Reshaping a minibinder for spermidine N1-acetyltransferase

The target was spermidine N1-acetyltransferase from Betaproteobacteria.

Target sequence: MHAFHRLAPPLPAANYDLVAVLNREYHSTIDKSRALHWVVRTPHGEPWGLLSLTDISLQHKRAEVLLGVLPGAPFGLTTAAMLMLFQFYFRAMKFNKLYSLVFADNRHSLRGTLHLGFKQEGLLRKHTFDPLTHGHVDVVQTGLLADEAFSLSNTRLMHRLLKNQTNARQGAGQAGG

Starting binder sequence: MEDVRAEVKEDGTIKLISEDGKIIEENAPVDKAKPYDEGSKKSLEKLLKRLRESLKKHPKDPELQYLLQKVQILLNQ

Predicted starting complex, target first:
Amino acid sequence: MHAFHRLAPPLPAANYDLVAVLNREYHSTIDKSRALHWVVRTPHGEPWGLLSLTDISLQHKRAEVLLGVLPGAPFGLTTAAMLMLFQFYFRAMKFNKLYSLVFADNRHSLRGTLHLGFKQEGLLRKHTFDPLTHGHVDVVQTGLLADEAFSLSNTRLMHRLLKNQTNARQGAGQAGG
Amino acid sequence: MEDVRAEVKEDGTIKLISEDGKIIEENAPVDKAKPYDEGSKKSLEKLLKRLRESLKKHPKDPELQYLLQKVQILLNQ
């Protein structure tokens, strides 16, 4: 189970329940949330996921990143999407901190998040109710600062992924081979 | 090794630009408050199709169910 979407419980079926939840969350935020969404696509335009910035705070220059990717997505697609997001988020928007919440039992997502330079900031014990399992789950809070997003490791990885993206576009006409 | 930079349009569109000034990639956000171009809507519809195929194999996967709700909300804008 991927913790990326386990951090946000399903929306209630009825509007009045949603309003009650949002009223509680609204009083806990400094700014009203805004979200930006991107379809994650291969170089050939095949969509495999949705990348979101949520809980965007202009005052504090921070936001949460959420990435949902379908099983079977091409290798490296999620990493490339995140590295492209870093360019936009830290250099174009000039934000300070990007954070991600990962279920503690989702070792794959956590390993990938840390590999991109996010650092664990804490364990939120039994933080999120998962209505599908009827239990509360532990959540790892991770964060990434602007000067951490463009490590030599990430720069080399981005260069490699851009080369592969260019080669894939040049090879798109070689069907059946 | 080539450096890239990003430019953001007023609508949140990202351009990745090579050091020689060529646009490598242009990704537009999907935003409830802004009109979608046909390319972004088609991408969401195609994602929805793939998502429904994945749900046939994993009908109770909570991550896929949540993604379905988000994609459907964005398509109804």
């Amino acid at each position: 189970m991927h913790a990326f979407h386990r951090l946000a419980p399903p929306l209630p079926a009825a509007n009045y329940d949603l309003v009650a939840v949002l009223n509680r969350e609204y009083h806990s935020t400094i700014d009203k949330s805004r979200a930006l969404h991107w379809v994650v696509r291969t170089p050939h335009g095949e969509p495999w996921g949705l990348l979101s910035l949520t809980d965007i705070s202009l005052q504090h220059k921070r936001a949460e990143v959420l990435l949902g990717v379908l099983p079977g997505a091409p290798f490296g697609l999620t990493t490339a999407a995140m590295l492209m997001l870093f360019q936009f988020y830290f250099r174009a928007m000039k934000f300070n901190k990007l954070y991600s919440l990962v279920f503690a039992d989702n070792r794959h997502s956590l390993r990938g998040t840390l590999h991109l330079g996010f650092k664990q900031e804490g364990l939120l014990r039994k933080h999120t109710f998962d209505p599908l399992t009827h239990g509360h789950v532990d959540v790892v809070q991770t964060g990434l600062l602007a000067d951490e997003a463009f490590s030599l490791s990430n720069t080399r990885l981005m260069h490699r992924l851009l080369k592969n993206q260019t080669n894939a576009r040049q090879g798109a006409g070689q069907a059946g081979g | 090794m080539e450096d890239v930079r990003a430019e953001v349009k007023e609508d949140g569109t990202i351009k990745l630009i090579s050091e020689d000034g060529k646009i490598i990639e242009e990704n537009a956000p999907v935003d409830k408050a802004k009109p979608y171009d046909e390319g972004s809507k088609k991408s969401l519809e195609k994602l929805l199709k793939r998502l429904r195929e994945s749900l046939k194999k994993h009908p109770k996967d909570p991550e896929l169910q949540y993604l379905l709700q988000k994609v459907q909300i964005l398509l109804n804008q």

Every structure and binding outcome here was computed from a model of the interface, not measured.

The first round made three replacements in the binder's helices: Leu44 to Trp, Ser54 to Phe and Ile73 to Val. The starting design, our first incumbent, could not be placed reliably on the target, so the old residues had no known partners. Predicted binding of the variant was worse than the incumbent's. Its placement was also uncertain, leaving no contacts to explain the drop.

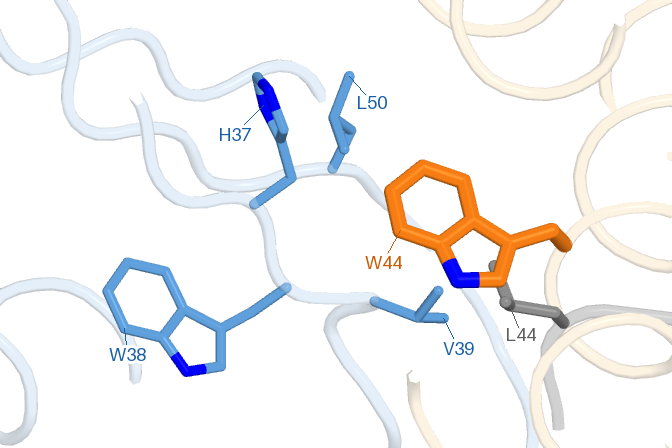
Leu44 to Trp near target His37, Trp38, Val39 and Leu50, with the old side chain gray, the new one orange and target residues blue. Here and below, any dashes link polar atoms that lie close in one sampled model; only those that persist from model to model count as bonds in the text.

Round two changed Ala6 to Ile in the binder's first strand, again with no established contacts to go on. The predicted effect on binding was neutral. The larger side chain did not settle the binder on the target, and the starting design stayed.

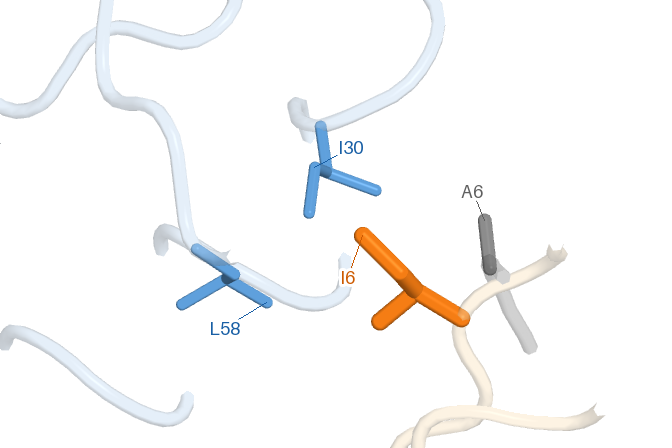
Ala6 to Ile near target Ile30 and Leu58, with the old binder laid onto the new pose.

Round three combined Ala6 to Ile with Ser43 to Leu in the first helix and Tyr66 to Gly in the second, all at positions without known partners. Modeled engagement of the target improved, and this became the incumbent. The binder now had a credible pose, with Ile6 against target Gln87 and Leu43 against target Val39, Arg41 and Pro47, while Gly66 made no lasting contact. Leucine plausibly suited that patch by covering nonpolar surface that serine could not, but the credit belonged to the set.

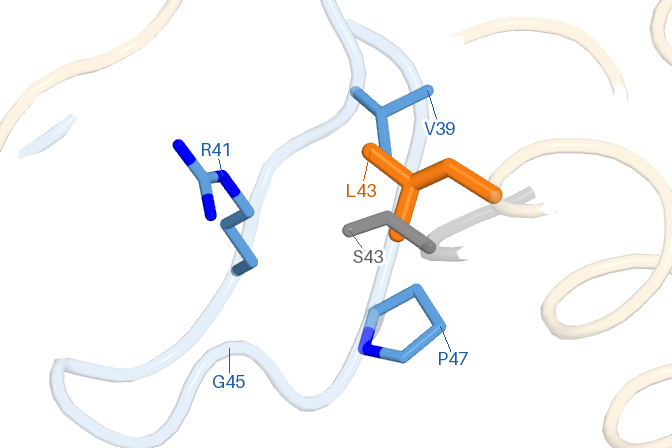
Ser43 to Leu with target Val39, Arg41, Gly45 and Pro47.

Next came Val4 to Ile, Val8 to Phe and Leu74 to Phe. Loop residue Val4 had grazed target Leu162, strand residue Val8 had rested on Phe88 and Ala92, and Leu74, in the second helix, had met His37 and Leu50. Set against the incumbent, the variant was predicted to be an equivalent binder, and it was not kept. The pose moved: Ile4 brushed target His159, Phe8 lacked a steady partner, and Phe74 held the same ones as leucine. New contacts from the binder's third strand may have offset lost hydrogen bonds to target His159 and Arg169.

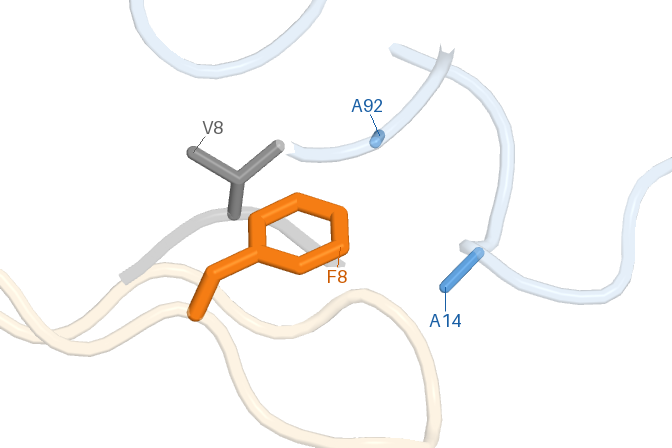
Val8 to Phe near target Ala14 and Ala92, with the old binder laid onto the new pose.

Round five tried Leu47 to Val alone. This first-helix leucine had lain across target Pro47, Trp48, Gly49 and Leu70. What the replacement did, in the model, was reduce binding. The variant had no dependable pose. Valine is shorter and less comfortable in a helix, so it may have lost reach, local structure or both.

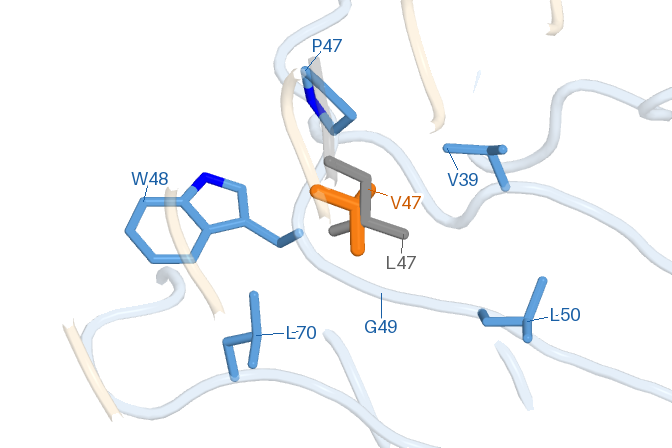
Leu47 to Val with target Pro47, Trp48, Gly49 and Leu70.

Round six joined Leu47 to Val with Leu43 to Val and Ala28 to Glu. The leucines had together covered the target around Val39, Pro47 and Leu70, while Ala28, in the third strand, had just reached Trp38. Predicted binding was far worse than the incumbent's, and the binder could not be placed with confidence. Shortening neighboring leucines probably undermined their shared hydrophobic patch, though the new charge could also have contributed.

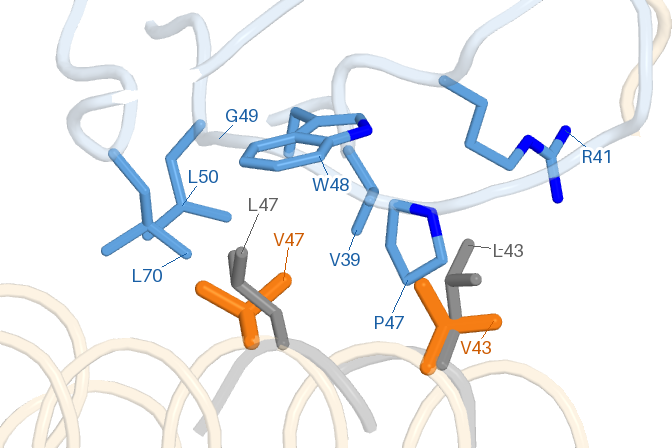
Leu47 to Val and Leu43 to Val with target Val39, Arg41, Pro47 and Leu70.

The seventh round changed Pro29 to Ala, Leu67 to Met and Leu74 to Gln. Pro29, in the third strand, had sat against target Trp38. In the second helix, Leu67 had touched target Leu50, Gly68 and Val69, and Leu74 had touched His37 and Leu50. The computed effect was a reduction in binding. The pose became uncertain, perhaps because smaller, more flexible or more polar side chains were disturbing several nonpolar contacts at once.

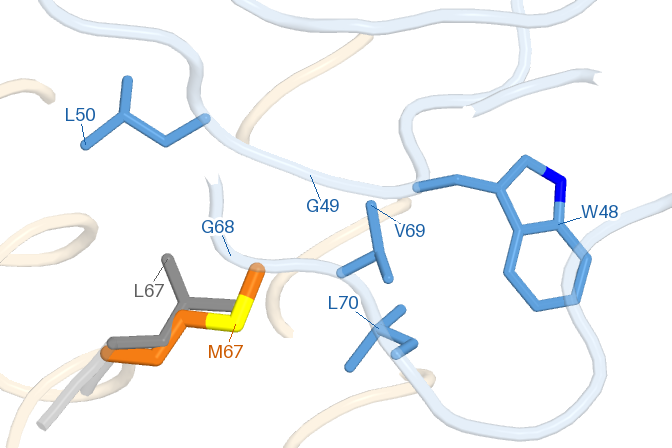
Leu67 to Met near target Leu50, Gly68 and Val69, with the variant laid onto the earlier pose.

Round eight replaced Arg50 with Lys in the first helix. The arginine had formed a salt bridge with target Glu46, hydrogen-bonded to the backbone of Pro47 and leaned on Trp48 and Leu70. Predicted engagement was comparable to the incumbent's, so arginine stayed. In a shifted pose, lysine kept the salt bridge and lay along target Pro47, Trp48 and Leu70, and binder Lys46 also paired with Glu46. A positive charge on a long side chain seemed to be enough.

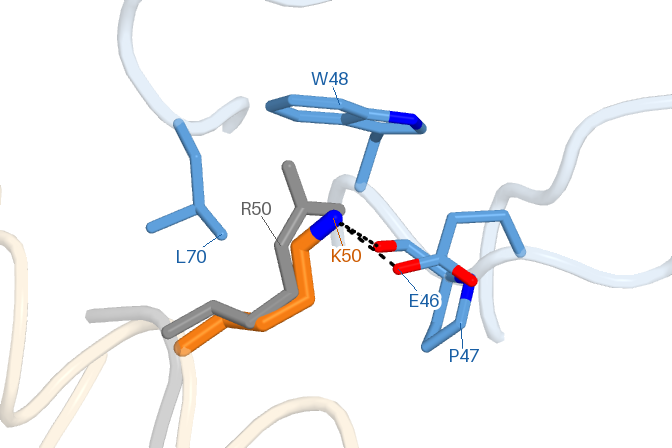
Arg50 to Lys with target Glu46, Pro47, Trp48 and Leu70.

Round nine brought Asn27 to Leu and Ala28 to Ile in the third strand, plus Lys70 to Ser in the second helix. All the old contacts had been faint: Asn27 with target Trp38, Val39, Arg41 and Met84, Ala28 with Trp38, and Lys70 with Leu50 and Leu66. The variant was predicted to be a stronger binder and became the incumbent.

As the pose adjusted, Leu27 nestled among target Trp38, Val40, Leu51 and Met84. Ile28 lay against target Arg41 and made a backbone hydrogen bond with Val39, while binder Glu26 made one with Arg41. Binder Ile6 and Glu25 reached target Met84 and Leu77, respectively, and Ser70 only skimmed Leu50. The likely explanation was strand-to-strand pairing reinforced by a leucine in a greasy pocket, although no replacement was tested alone.

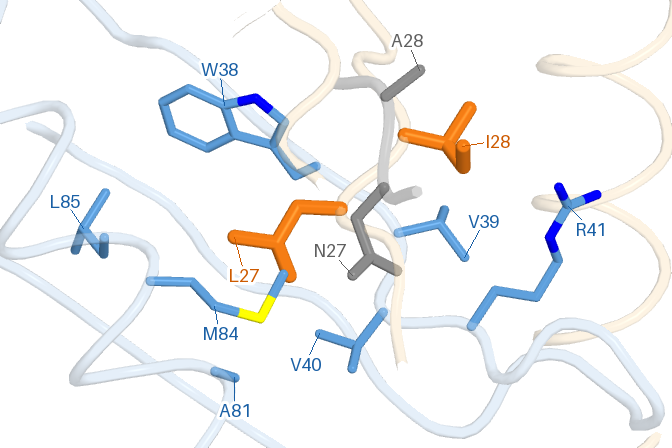
Asn27 to Leu and Ala28 to Ile with target Trp38, Val39, Val40, Arg41 and Met84.

Round ten tried Ile6 to Val, Glu25 to Asp and Gln65 to Arg. Ile6 had contacted target Met84 and Gln87, third-strand Glu25 had contacted Leu77 and Met84, and second-helix Gln65 had no regular partner. The replacements left predicted binding about where it was and were dropped. Val6 kept the same neighbors, Asp25 traded target Leu77 for a salt bridge with Arg169, and Arg65 paired with Asp130 and touched Leu132. Exposed salt bridges often add little, since water already satisfies the charges.

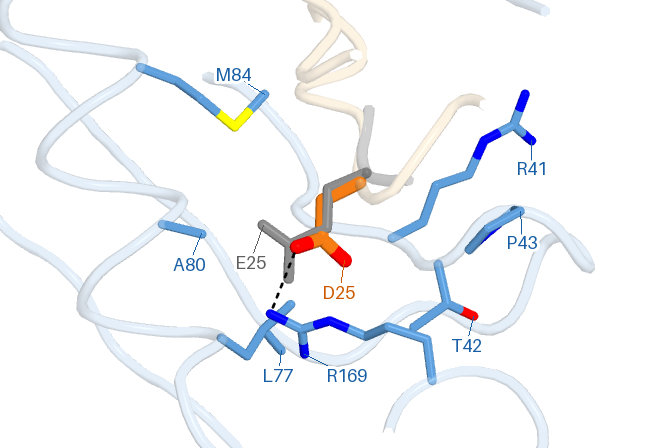
Glu25 to Asp with target Leu77, Met84 and Arg169.

Round eleven changed only Leu43 to Ala, at the helix position facing target Val39, Arg41 and Pro47. Modeled binding was worse than the incumbent's. Alanine reached Val39 but neither of the others. Because alanine sits well in helices, the loss most likely reflected the missing hydrophobic bulk.

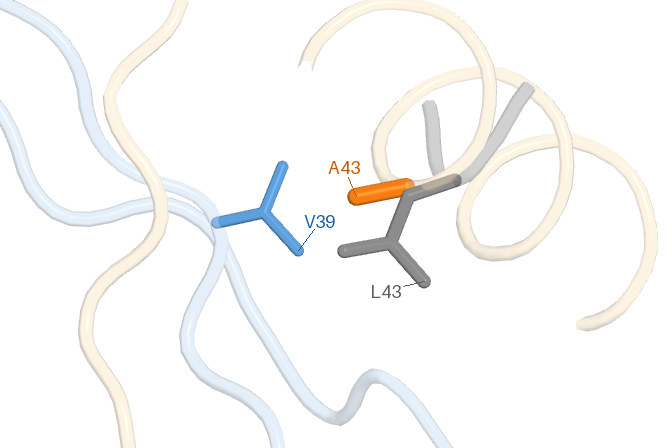
Leu43 to Ala near target Val39, with the old binder laid onto the new pose.

In round twelve the replacement was Ala33 to Asp, in a binder loop that had made only glancing contact with target Glu25. The predicted effect was a large improvement, and the variant took over as incumbent. Asp33 itself merely brushed target Ser33, which did not explain the gain. Elsewhere, binder Lys32 and Glu25 gained hydrogen bonds to the backbones of target Asp31 and Ala81, respectively, and Met1 reached Phe150, while Ser54 left Pro71. Aspartate may have favored a loop shape that seated the whole binder better.

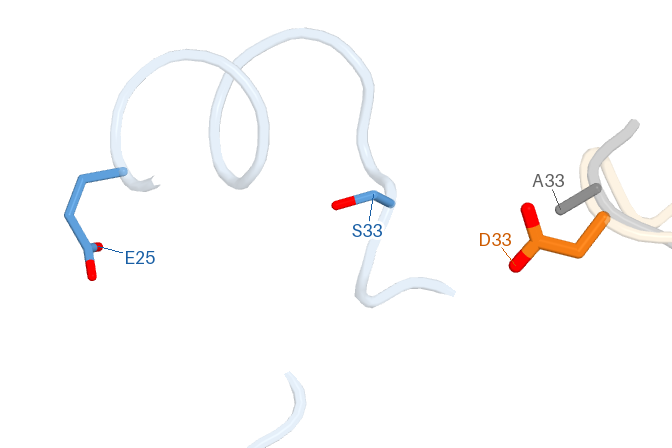
Ala33 to Asp with target Glu25 and Ser33.

Round thirteen took Leu51 to Phe, where the first helix met target Leu70. Computed engagement was reduced relative to the incumbent. Phenylalanine still touched Leu70, but binder Leu47 lost that partner and picked up Val39 and Trp48. The links from binder Met1 to target Phe150 and from Lys32 to Asp31 also disappeared. The ring may have crowded its neighbor and disturbed the wider fit.

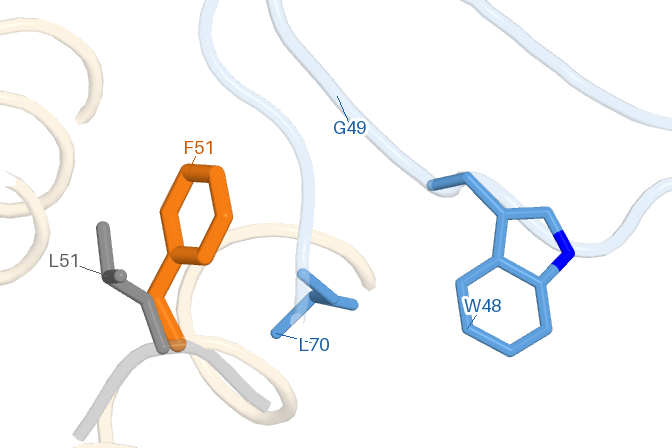
Leu51 to Phe with target Trp48, Gly49 and Leu70.

Round fourteen combined Ile6 to Val, Leu27 to Ile and Leu67 to Ile. Ile6 had touched target Met84, Gln87 and Met158; Leu27 had filled the pocket of Trp38, Val40, Leu51, Ala81 and Met84; and Leu67 had covered Leu50, Gly68 and Val69. The variant was predicted to be a far weaker binder. The pose shifted, Val6 retained only Gln87, Ile27 lost Val40 and Ala81, and Ile67 retained only Gly68. Val6 had been tolerated in round ten's combination, so suspicion fell on the isoleucines, which branch closer to the backbone than leucine and probably fitted less well.

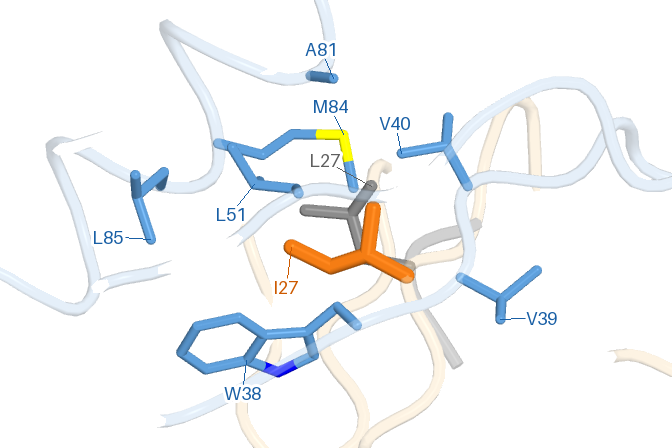
Leu27 to Ile with target Trp38, Val40, Leu51, Ala81 and Met84.

Round fifteen tested Leu74 to Thr, at the second-helix position touching target His37 and Leu50. The replacement reduced predicted binding. Threonine kept His37 but lost Leu50, and although binder Val71 moved onto Leu50, the links to target Phe150 and Asp31 went. A short, polar side chain was probably a poor cover for this spot.

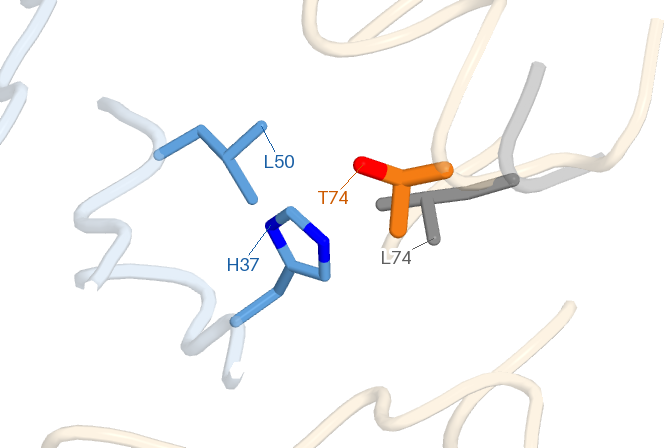
Leu74 to Thr with target His37 and Leu50.

Round sixteen made Glu26 to Pro, Leu43 to Met and Leu74 to Tyr. Glu26 had held target Arg41 through both backbone pairing and a salt bridge, Leu43 had covered Val39, Arg41 and Pro47, and Leu74 had met His37 and Leu50. Predicted binding was far worse than the incumbent's, with no trustworthy pose. Proline has neither a backbone NH nor a charge, making it a natural suspect, but the other replacements could not be cleared.

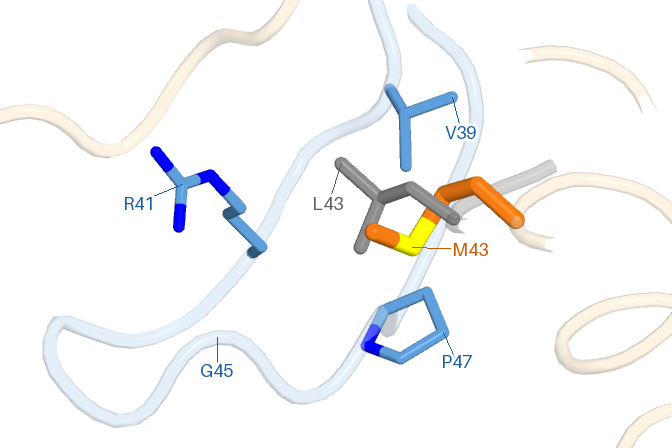
Leu43 to Met with target Val39, Arg41, Gly45 and Pro47.

Round seventeen tried Met1 to Asp, Leu43 to Ala and Leu74 to Ile. The terminal methionine had rested on target Leu83, Phe150 and Met158, with a backbone hydrogen bond to Arg91. Leu43 had faced target Val39, Arg41 and Pro47, and Leu74 had faced His37 and Leu50. The modeled effect was a reduction in binding. Asp1 found no stable partner, Ala43 again reached only Val39, and Ile74 kept leucine's neighbors. Ala43 had already hurt alone, so the cost of putting a charge by Met1's oily patch remained unclear.

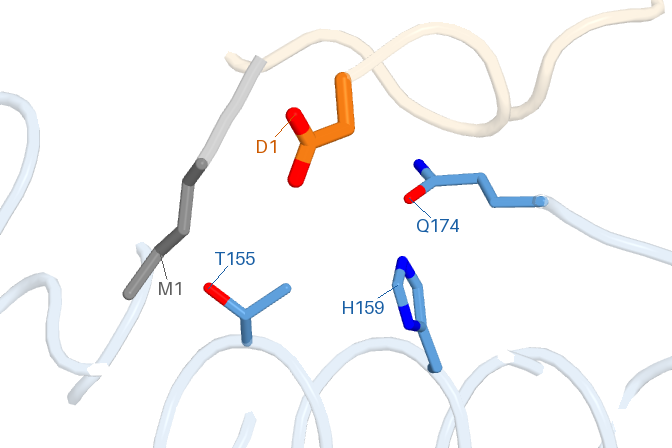
Met1 to Asp near target Thr155, His159 and Gln174, with the old binder laid onto the new pose.

The best design overall came from round twelve and carried Ile6, Leu27, Ile28, Asp33, Leu43, Gly66 and Ser70. It had a confident modeled interface and was predicted to bind far better than the start.

Final binder sequence: MEDVRIEVKEDGTIKLISEDGKIIEELIPVDKDKPYDEGSKKLLEKLLKRLRESLKKHPKDPELQGLLQSVQILLNQ

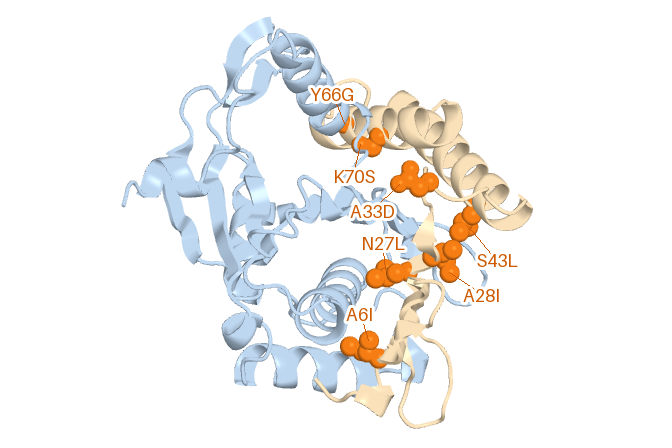
The whole final complex, with the target pale blue, the binder pale orange and side chains that differ from the start as orange spheres.

For this target, the predictions favored a paired strand flanked by well-fitted hydrophobic side chains. Binder Glu26, Ile28 and Val30 made backbone hydrogen bonds with target Arg41, Val39 and His37, while Leu27 filled the pocket between Trp38 and Met84. Binder Ile6, Val8, Ile14 and Leu16 covered the target's helical surface around Met84 and Phe88, and Met1 extended that cover to Phe150.

On the binder's helices, the models favored leucines: 43 against target Val39 and Pro47, 47 and 51 against Leu70, and 67 and 74 against Leu50. Position 74 accepted phenylalanine in one combination, but not threonine alone. Binder position 50 suited either arginine or lysine opposite target Glu46, and the loop at 33 favored aspartate over alanine, apparently indirectly.

The predictions argued against shortening binder Leu43 or Leu47, enlarging Leu51 to phenylalanine, or making position 74 small and polar. With less certainty, since these came in combinations, they also argued against isoleucine at 27 and 67 and proline at 26 in the pairing strand.